Q: What surface does the binder cover? The target is a NusG-like N-terminal domain-containing protein from Holdemania.

Target sequence: MRWYFVEVEKHHEEDVLELMKSSPFEAFLPKKQRYFKKQVLVTWVERLLFPGTIMITSDFPQAEFTKQFNEWLSQHSDISQWIHLEEKEYFSLQEDERLFLNSLMNEQHVIPISTGFLNEKQLIVESGPLQGLESRIKKIDRHQRTAQVRFQICGQMMLLNLGLIVKQSD

Starting minibinder: GFEEKKKLAHDILEELAEDEKNDGEESSSQEYKELAKRNEGVTTLEEVLQFAKDNMPKQVYEKFSQ

Computed backbone of the complex, before any changes:
Amino acid sequence: MRWYFVEVEKHHEEDVLELMKSSPFEAFLPKKQRYFKKQVLVTWVERLLFPGTIMITSDFPQAEFTKQFNEWLSQHSDISQWIHLEEKEYFSLQEDERLFLNSLMNEQHVIPISTGFLNEKQLIVESGPLQGLESRIKKIDRHQRTAQVRFQICGQMMLLNLGLIVKQSD
Amino acid sequence: GFEEKKKLAHDILEELAEDEKNDGEESSSQEYKELAKRNEGVTTLEEVLQFAKDNMPKQVYEKFSQ
Repeated sequence: MRWYFVEVEKHHEEDVLELMKSSPFEAFLPKKQRYFKKQVLVTWVERLLFPGTIMITSDFPQAEFTKQFNEWLSQHSDISQWIHLEEKEYFSLQEDERLFLNSLMNEQHVIPISTGFLNEKQLIVESGPLQGLESRIKKIDRHQRTAQVRFQICGQMMLLNLGLIVKQSD
Repeated sequence: GFEEKKKLAHDILEELAEDEKNDGEESSSQEYKELAKRNEGVTTLEEVLQFAKDNMPKQVYEKFSQ
């Protein structure tokens, strides 16, 4: 199992996903859950983990996936208009990167918000996917309810802002 | 009322812009800022609701429209 990154036109990621439902390719949009509050409006929102991309799952190694996907795209101009492709090789997550990222996701490929508290200036995550991963957190922002988390993505270190609520002690 | 909904829509769009900026998404942040400016031109409650429906994330619009 491999997860291939495919670049798509921003703001059309959901459109591409919908059109691909009739394709032989399994696709999804990795997302993260975030807290949103303005005045009395309080809700949870899902935001794209990688804006401008769609993930395609395949057992094909890179060369075969590239061949198969580009052949299919050449027959589907309604989708290929949204995919930025001309000279592309498609890159997949390394197996350890995929397994780690997937371990944080629910069945809808959404990373849920985590909840924790500070004990003597140390963050303790008590629920959610960041539980036990405190050492990967570079920085927290209690006002924005985010944790900046270190990831390796295609061999490169990235920082992703994930949802974290730090409870107040009364 | 119309004026309260219009002001709330503006404030929500500005907060969405700030959230995008904090995630490093400068183009998306700027798009929300431009939408907040365009919201000032709406003149009816129906226009505010349609503008919000077209331009807010689904989960935010669902709460906004209640």

A: It covers mostly strands, where the target's Phe36, Leu41 and Val45 offer hydrophobic surface among the positively charged Lys32, Arg34, Lys38 and Arg47. It also reaches loops carrying the target's Lys10, His11 and Pro51. Every structure and every statement about binding here is a computational prediction, not a measurement.

Q: The first round changes the binder's Glu15 to Gln, in helix 1. What happens?

A: It outperforms the start in silico and is kept. Both side chains rest against the target's Phe36 and Lys38, but Gln gives up a salt bridge to Lys38. The contacts don't explain the gain, though a neutral amide may be easier to bury beside an aromatic ring.

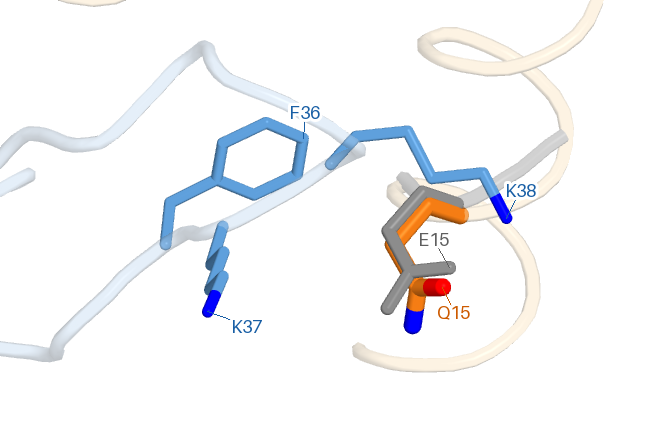
Glu15 to Gln beside the target's Phe36 and Lys38, with the old side chain gray, the new one orange and target residues blue. Here and below, any dashes link polar atoms that lie close in one sampled model; the description keeps to bonds found in a majority of the models.

Q: What about Gln15 to Glu together with Glu20 to Tyr, both in helix 1?

A: The calculation disfavors the pair. Position 15 regains its salt bridge, while Tyr20 lies against the target's Arg47 without Glu's charge pairing. The binder's Asp19 also loses a backbone hydrogen bond to Arg47, and its Glu25 leaves the target's Lys10 and Pro51. Either substitution could contribute.

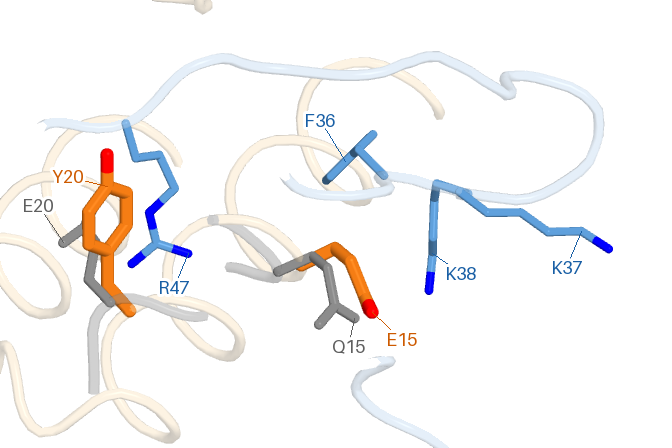
Gln15 to Glu and Glu20 to Tyr, with the target's Phe36, Lys38 and Arg47.

Q: And Glu31 to Ser in helix 2, with Lys63 to Arg in helix 4?

A: The result is about level with the best design so far, so neither is kept. Ser31 preserves the hydrogen bond to the target's His11. Arg63 stays on the target's Leu41 and trades contact with Thr43 for a hydrogen bond to the Val42 backbone.

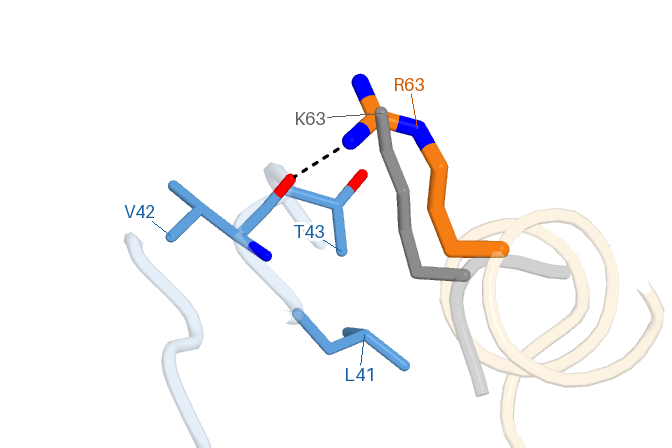
Lys63 to Arg near the target's Leu41, Val42 and Thr43.

Q: How does Leu8 to Phe, in helix 1, fare?

A: The calculation favors it, and it joins Gln15. Leu reaches only the target's Gln39, whereas Phe also meets Lys38 and Leu41. The broader ring probably covers more of their nonpolar surface. Elsewhere, the binder's Ser27 gains a hydrogen bond to the target's His11, and Glu25 loses its salt bridge to Lys10.

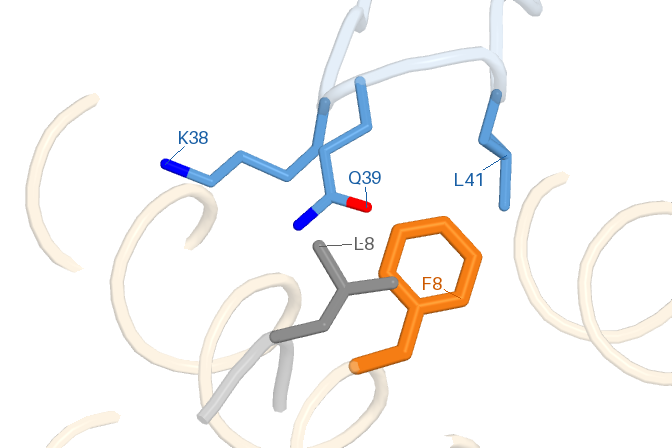
Leu8 to Phe with the target's Lys38, Gln39 and Leu41.

Q: What does Asp11 to Ala do, a turn along that helix?

A: It makes little difference in silico, and Asp stays. Ala still touches the target's Lys38 but cannot hydrogen-bond to Gln39, and a few contacts elsewhere lapse. That exposed hydrogen bond appears dispensable.

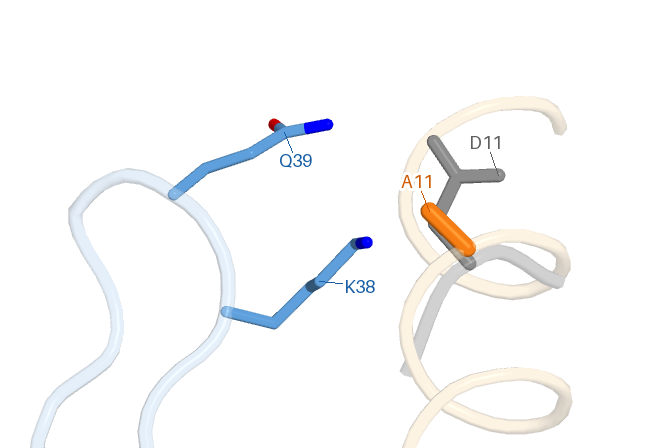
Asp11 to Ala beside the target's Lys38 and Gln39.

Q: Suppose helix 2 takes Ser28 to Tyr and Glu31 to Arg?

A: This variant outperforms the best design so far in silico, and both substitutions carry forward. Ser28 only grazes the target's His11. Tyr28 nestles against Lys10, His11, Leu48 and Pro51 and hydrogen-bonds to Glu13, pairing a broad ring with a polar tip. Arg31 keeps touching His11 but loses Glu's hydrogen bond. The contacts point toward Tyr, but this round cannot separate the two.

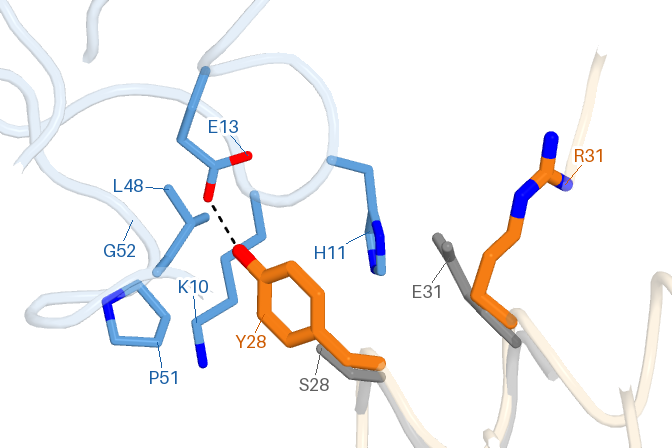
Ser28 to Tyr and Glu31 to Arg, with the target's Lys10, His11, Glu13, Leu48 and Pro51.

Q: Next is Gln59 to Phe, in helix 4.

A: The calculation has no clear preference, so Gln remains. Both side chains merely skim the target's strand around Thr43, Trp44 and Glu46, so the ring seems to find little to bury against.

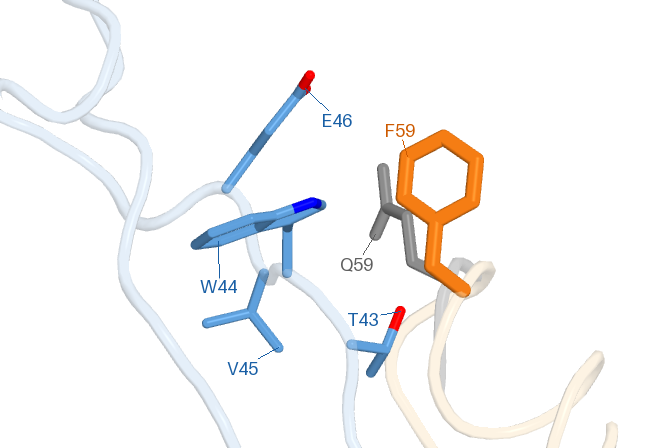
Gln59 to Phe alongside the target's Thr43 through Glu46.

Q: What if that helix takes Lys63 to Glu?

A: It performs about the same in silico and is not adopted. Glu keeps contact with the target's Leu41 and loses Thr43. Charge appears to matter little here.

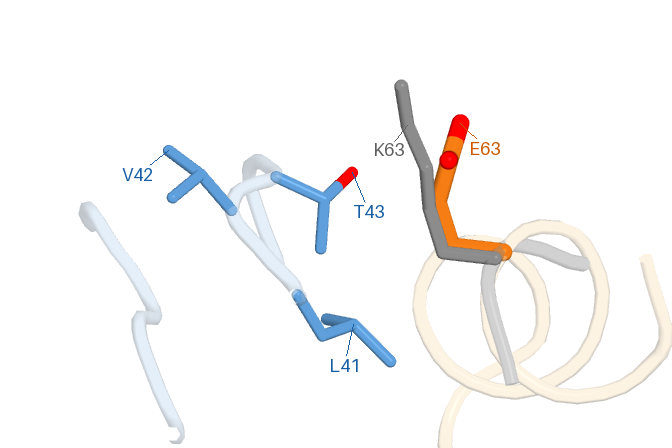
Lys63 to Glu near the target's Leu41 and Thr43.

Q: And Glu20 to Tyr on its own?

A: The prediction hardly moves, and Glu stays. Tyr loses the salt bridge but still lies against the target's Arg47, which may compensate. This suggests that restoring Glu15 drove the second round's decline, although the surrounding design now differs.

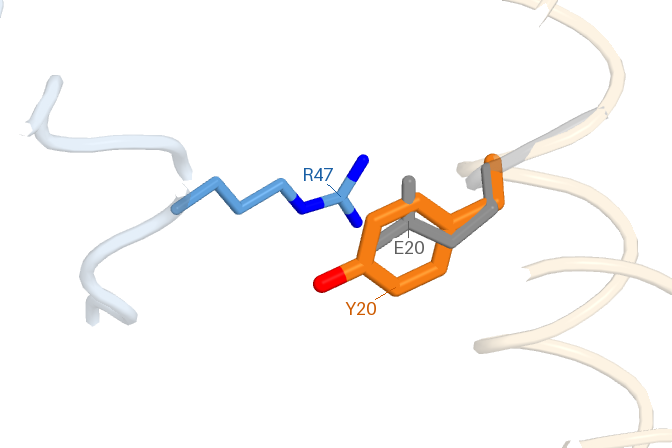
Glu20 to Tyr beside the target's Arg47.

Q: How about Gln59 to His with Phe64 to Val, both in helix 4?

A: The pair underperforms in silico by a wide margin. His59 settles against the target's Trp44, but Val64 lacks even Phe's light touch on Leu41. The binder's Val60 also loses Leu41, while Lys63 loses Thr43 and Phe8 loses Lys38. Phe64 may brace the helix, but neither substitution is isolated.

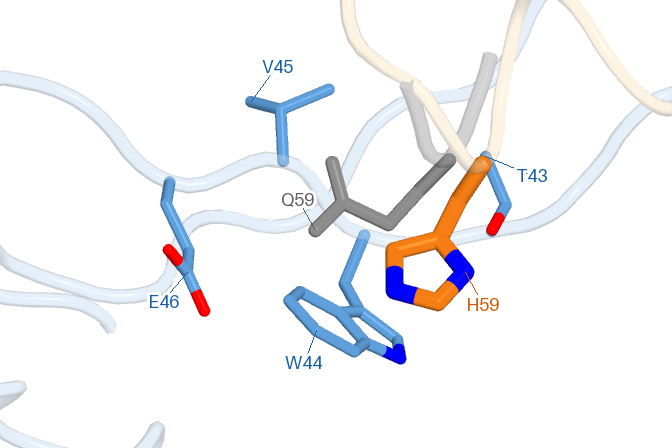
Gln59 to His with the target's Thr43, Trp44, Val45 and Glu46.

Q: What follows from Glu20 to Met, plus Glu25 to Lys in the loop after helix 1?

A: The calculation strongly disfavors them. Beforehand, Glu20 pairs with the target's Arg47 and Glu25 rests on Pro51; afterward, the binder cannot be placed reliably, so new contacts are unknown. Removing two acids and adding a lysine near a positive surface is a plausible cause, with neither substitution singled out.

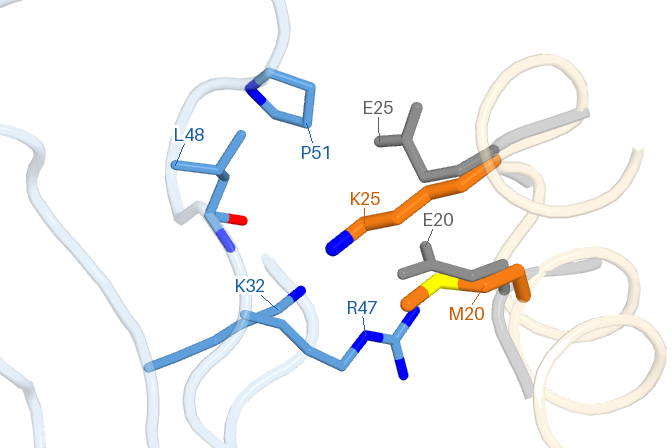
Glu20 to Met and Glu25 to Lys, overlaid on the earlier design's pose, with the target's Lys32, Arg47, Leu48 and Pro51.

Q: And Phe8 to Leu together with Tyr28 to Ser?

A: This variant underperforms the best design so far in silico. Leu8 just brushes the target's Gln39, Ser28 just brushes His11, and the binder's Val60 loses Leu41. The rings appear to matter together, though their separate shares stay unresolved.

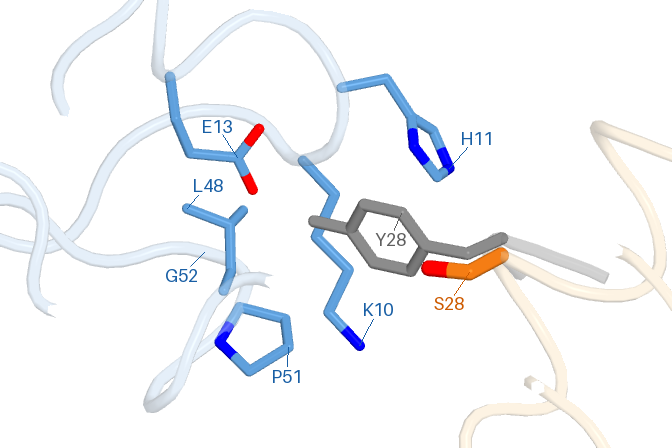
Tyr28 to Ser with the target's Lys10, His11, Glu13, Leu48 and Pro51.

Q: What does Ile12 to Val do in helix 1?

A: The calculation rates them about equally, and Ile stays. Val is smaller but still branched and nonpolar, and it keeps contact with the target's Phe36 and Lys38.

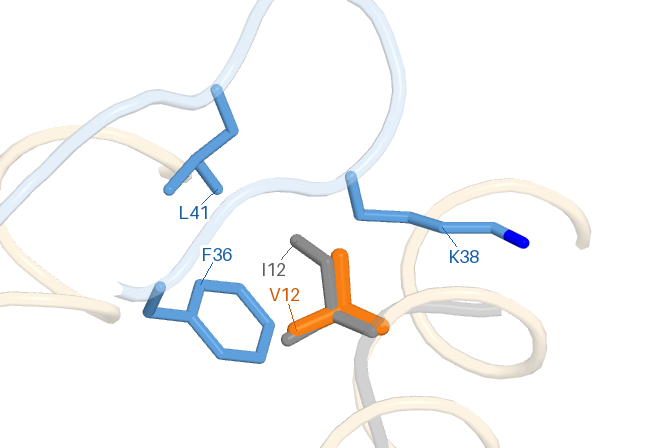
Ile12 to Val beside the target's Phe36, Lys38 and Leu41.

Q: And Lys63 to Val?

A: It comes out roughly even in silico and is not kept. Like Arg and Glu, Val holds the target's Leu41 and gives up Thr43, so this position looks tolerant.

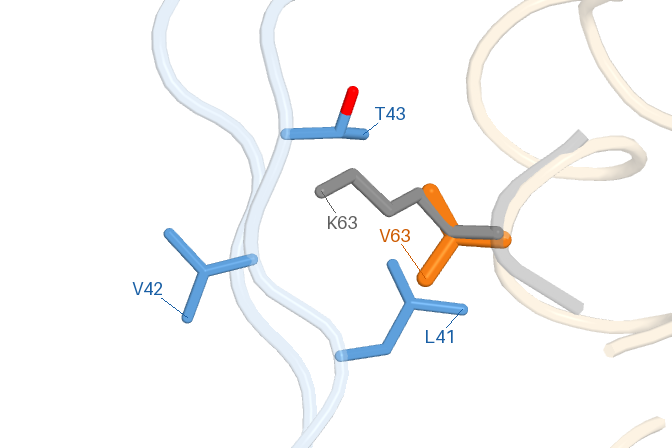
Lys63 to Val near the target's Leu41 and Thr43.

Q: What about Ile12 to Glu?

A: It is heavily disfavored by the calculation. Glu still meets the target's Phe36 but loses Lys38, despite their opposite charges. The binder's Phe8 loses Leu41 and Asp11 loses Lys38 and Gln39, while Tyr28 makes new contact with Glu13 and Gly52. Burying a carboxylate probably disrupts this nonpolar patch, which fits Val being tolerated.

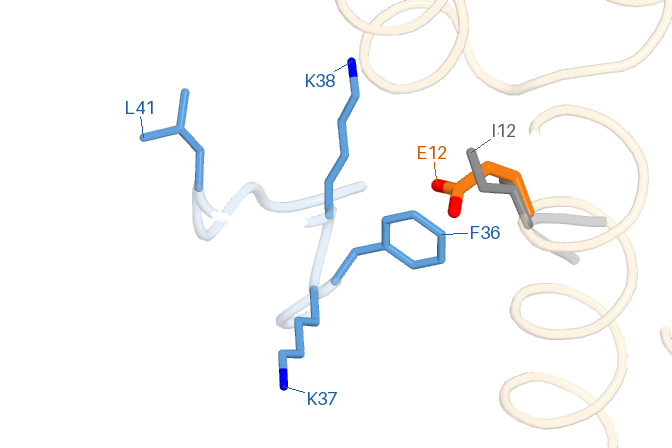
Ile12 to Glu with the target's Phe36, Lys38 and Leu41.

Q: How does Phe64 to Tyr fare?

A: The predicted outcome is essentially unchanged, and Phe remains. Either ring only grazes the target's Leu41, though the binder's Tyr28 gains a hydrogen bond to the target's Gly52 backbone. Tyr would preserve any bracing role the ring has.

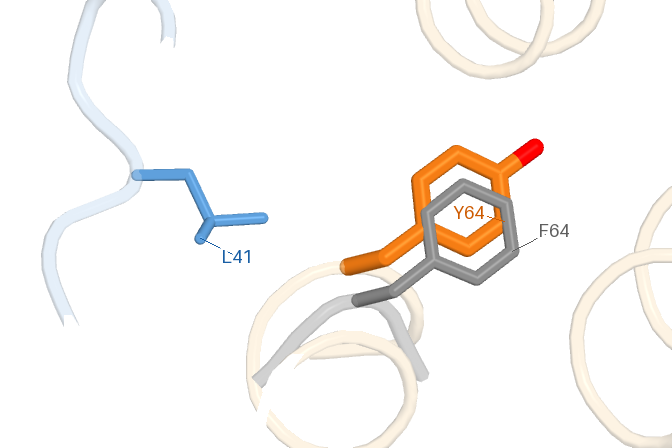
Phe64 to Tyr near the target's Leu41.

Q: Which design is best overall?

A: The one from round six, carrying Leu8 to Phe, Glu15 to Gln, Ser28 to Tyr and Glu31 to Arg. It far outperforms the start in silico, with a confidently predicted interface.

Final sequence: GFEEKKKFAHDILEQLAEDEKNDGEESYSQRYKELAKRNEGVTTLEEVLQFAKDNMPKQVYEKFSQ

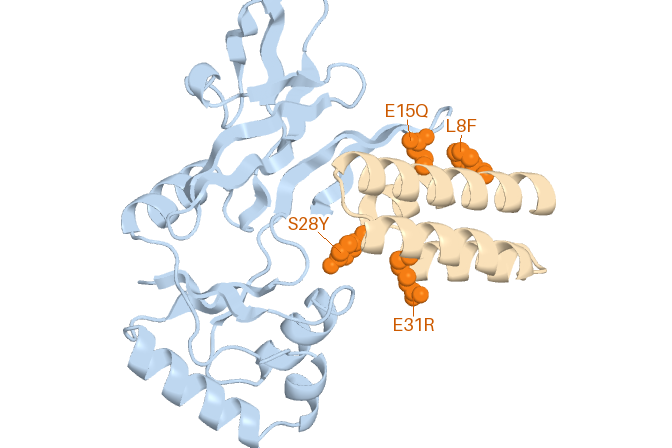
The final complex, with the target pale blue, the binder pale orange and side chains that differ from the start as orange spheres.

Q: So what does this target want from a binder?

A: The predictions favor nonpolar cover over the target's Phe36, Lys38 and Leu41: an aromatic ring at binder position 8 and a branched hydrophobic residue at 12, supported by Leu16 and Val60. At 15 they prefer neutral Gln to Glu. They also favor Tyr28, lying on the target's His11, Leu48 and Pro51 and reaching Glu13, though its benefit appears only alongside Arg31.

The binder's Asp23 pairs with the target's Lys32, Arg34 and Arg47, but is never varied. Binder positions 11 and 63 look tolerant, while 20 and 59 each accept an aromatic ring without gain.

The predictions argue against an acid at 12, against Met20 combined with Lys25, and against His59 combined with Val64. On this surface they reward close nonpolar packing more consistently than an extra salt bridge.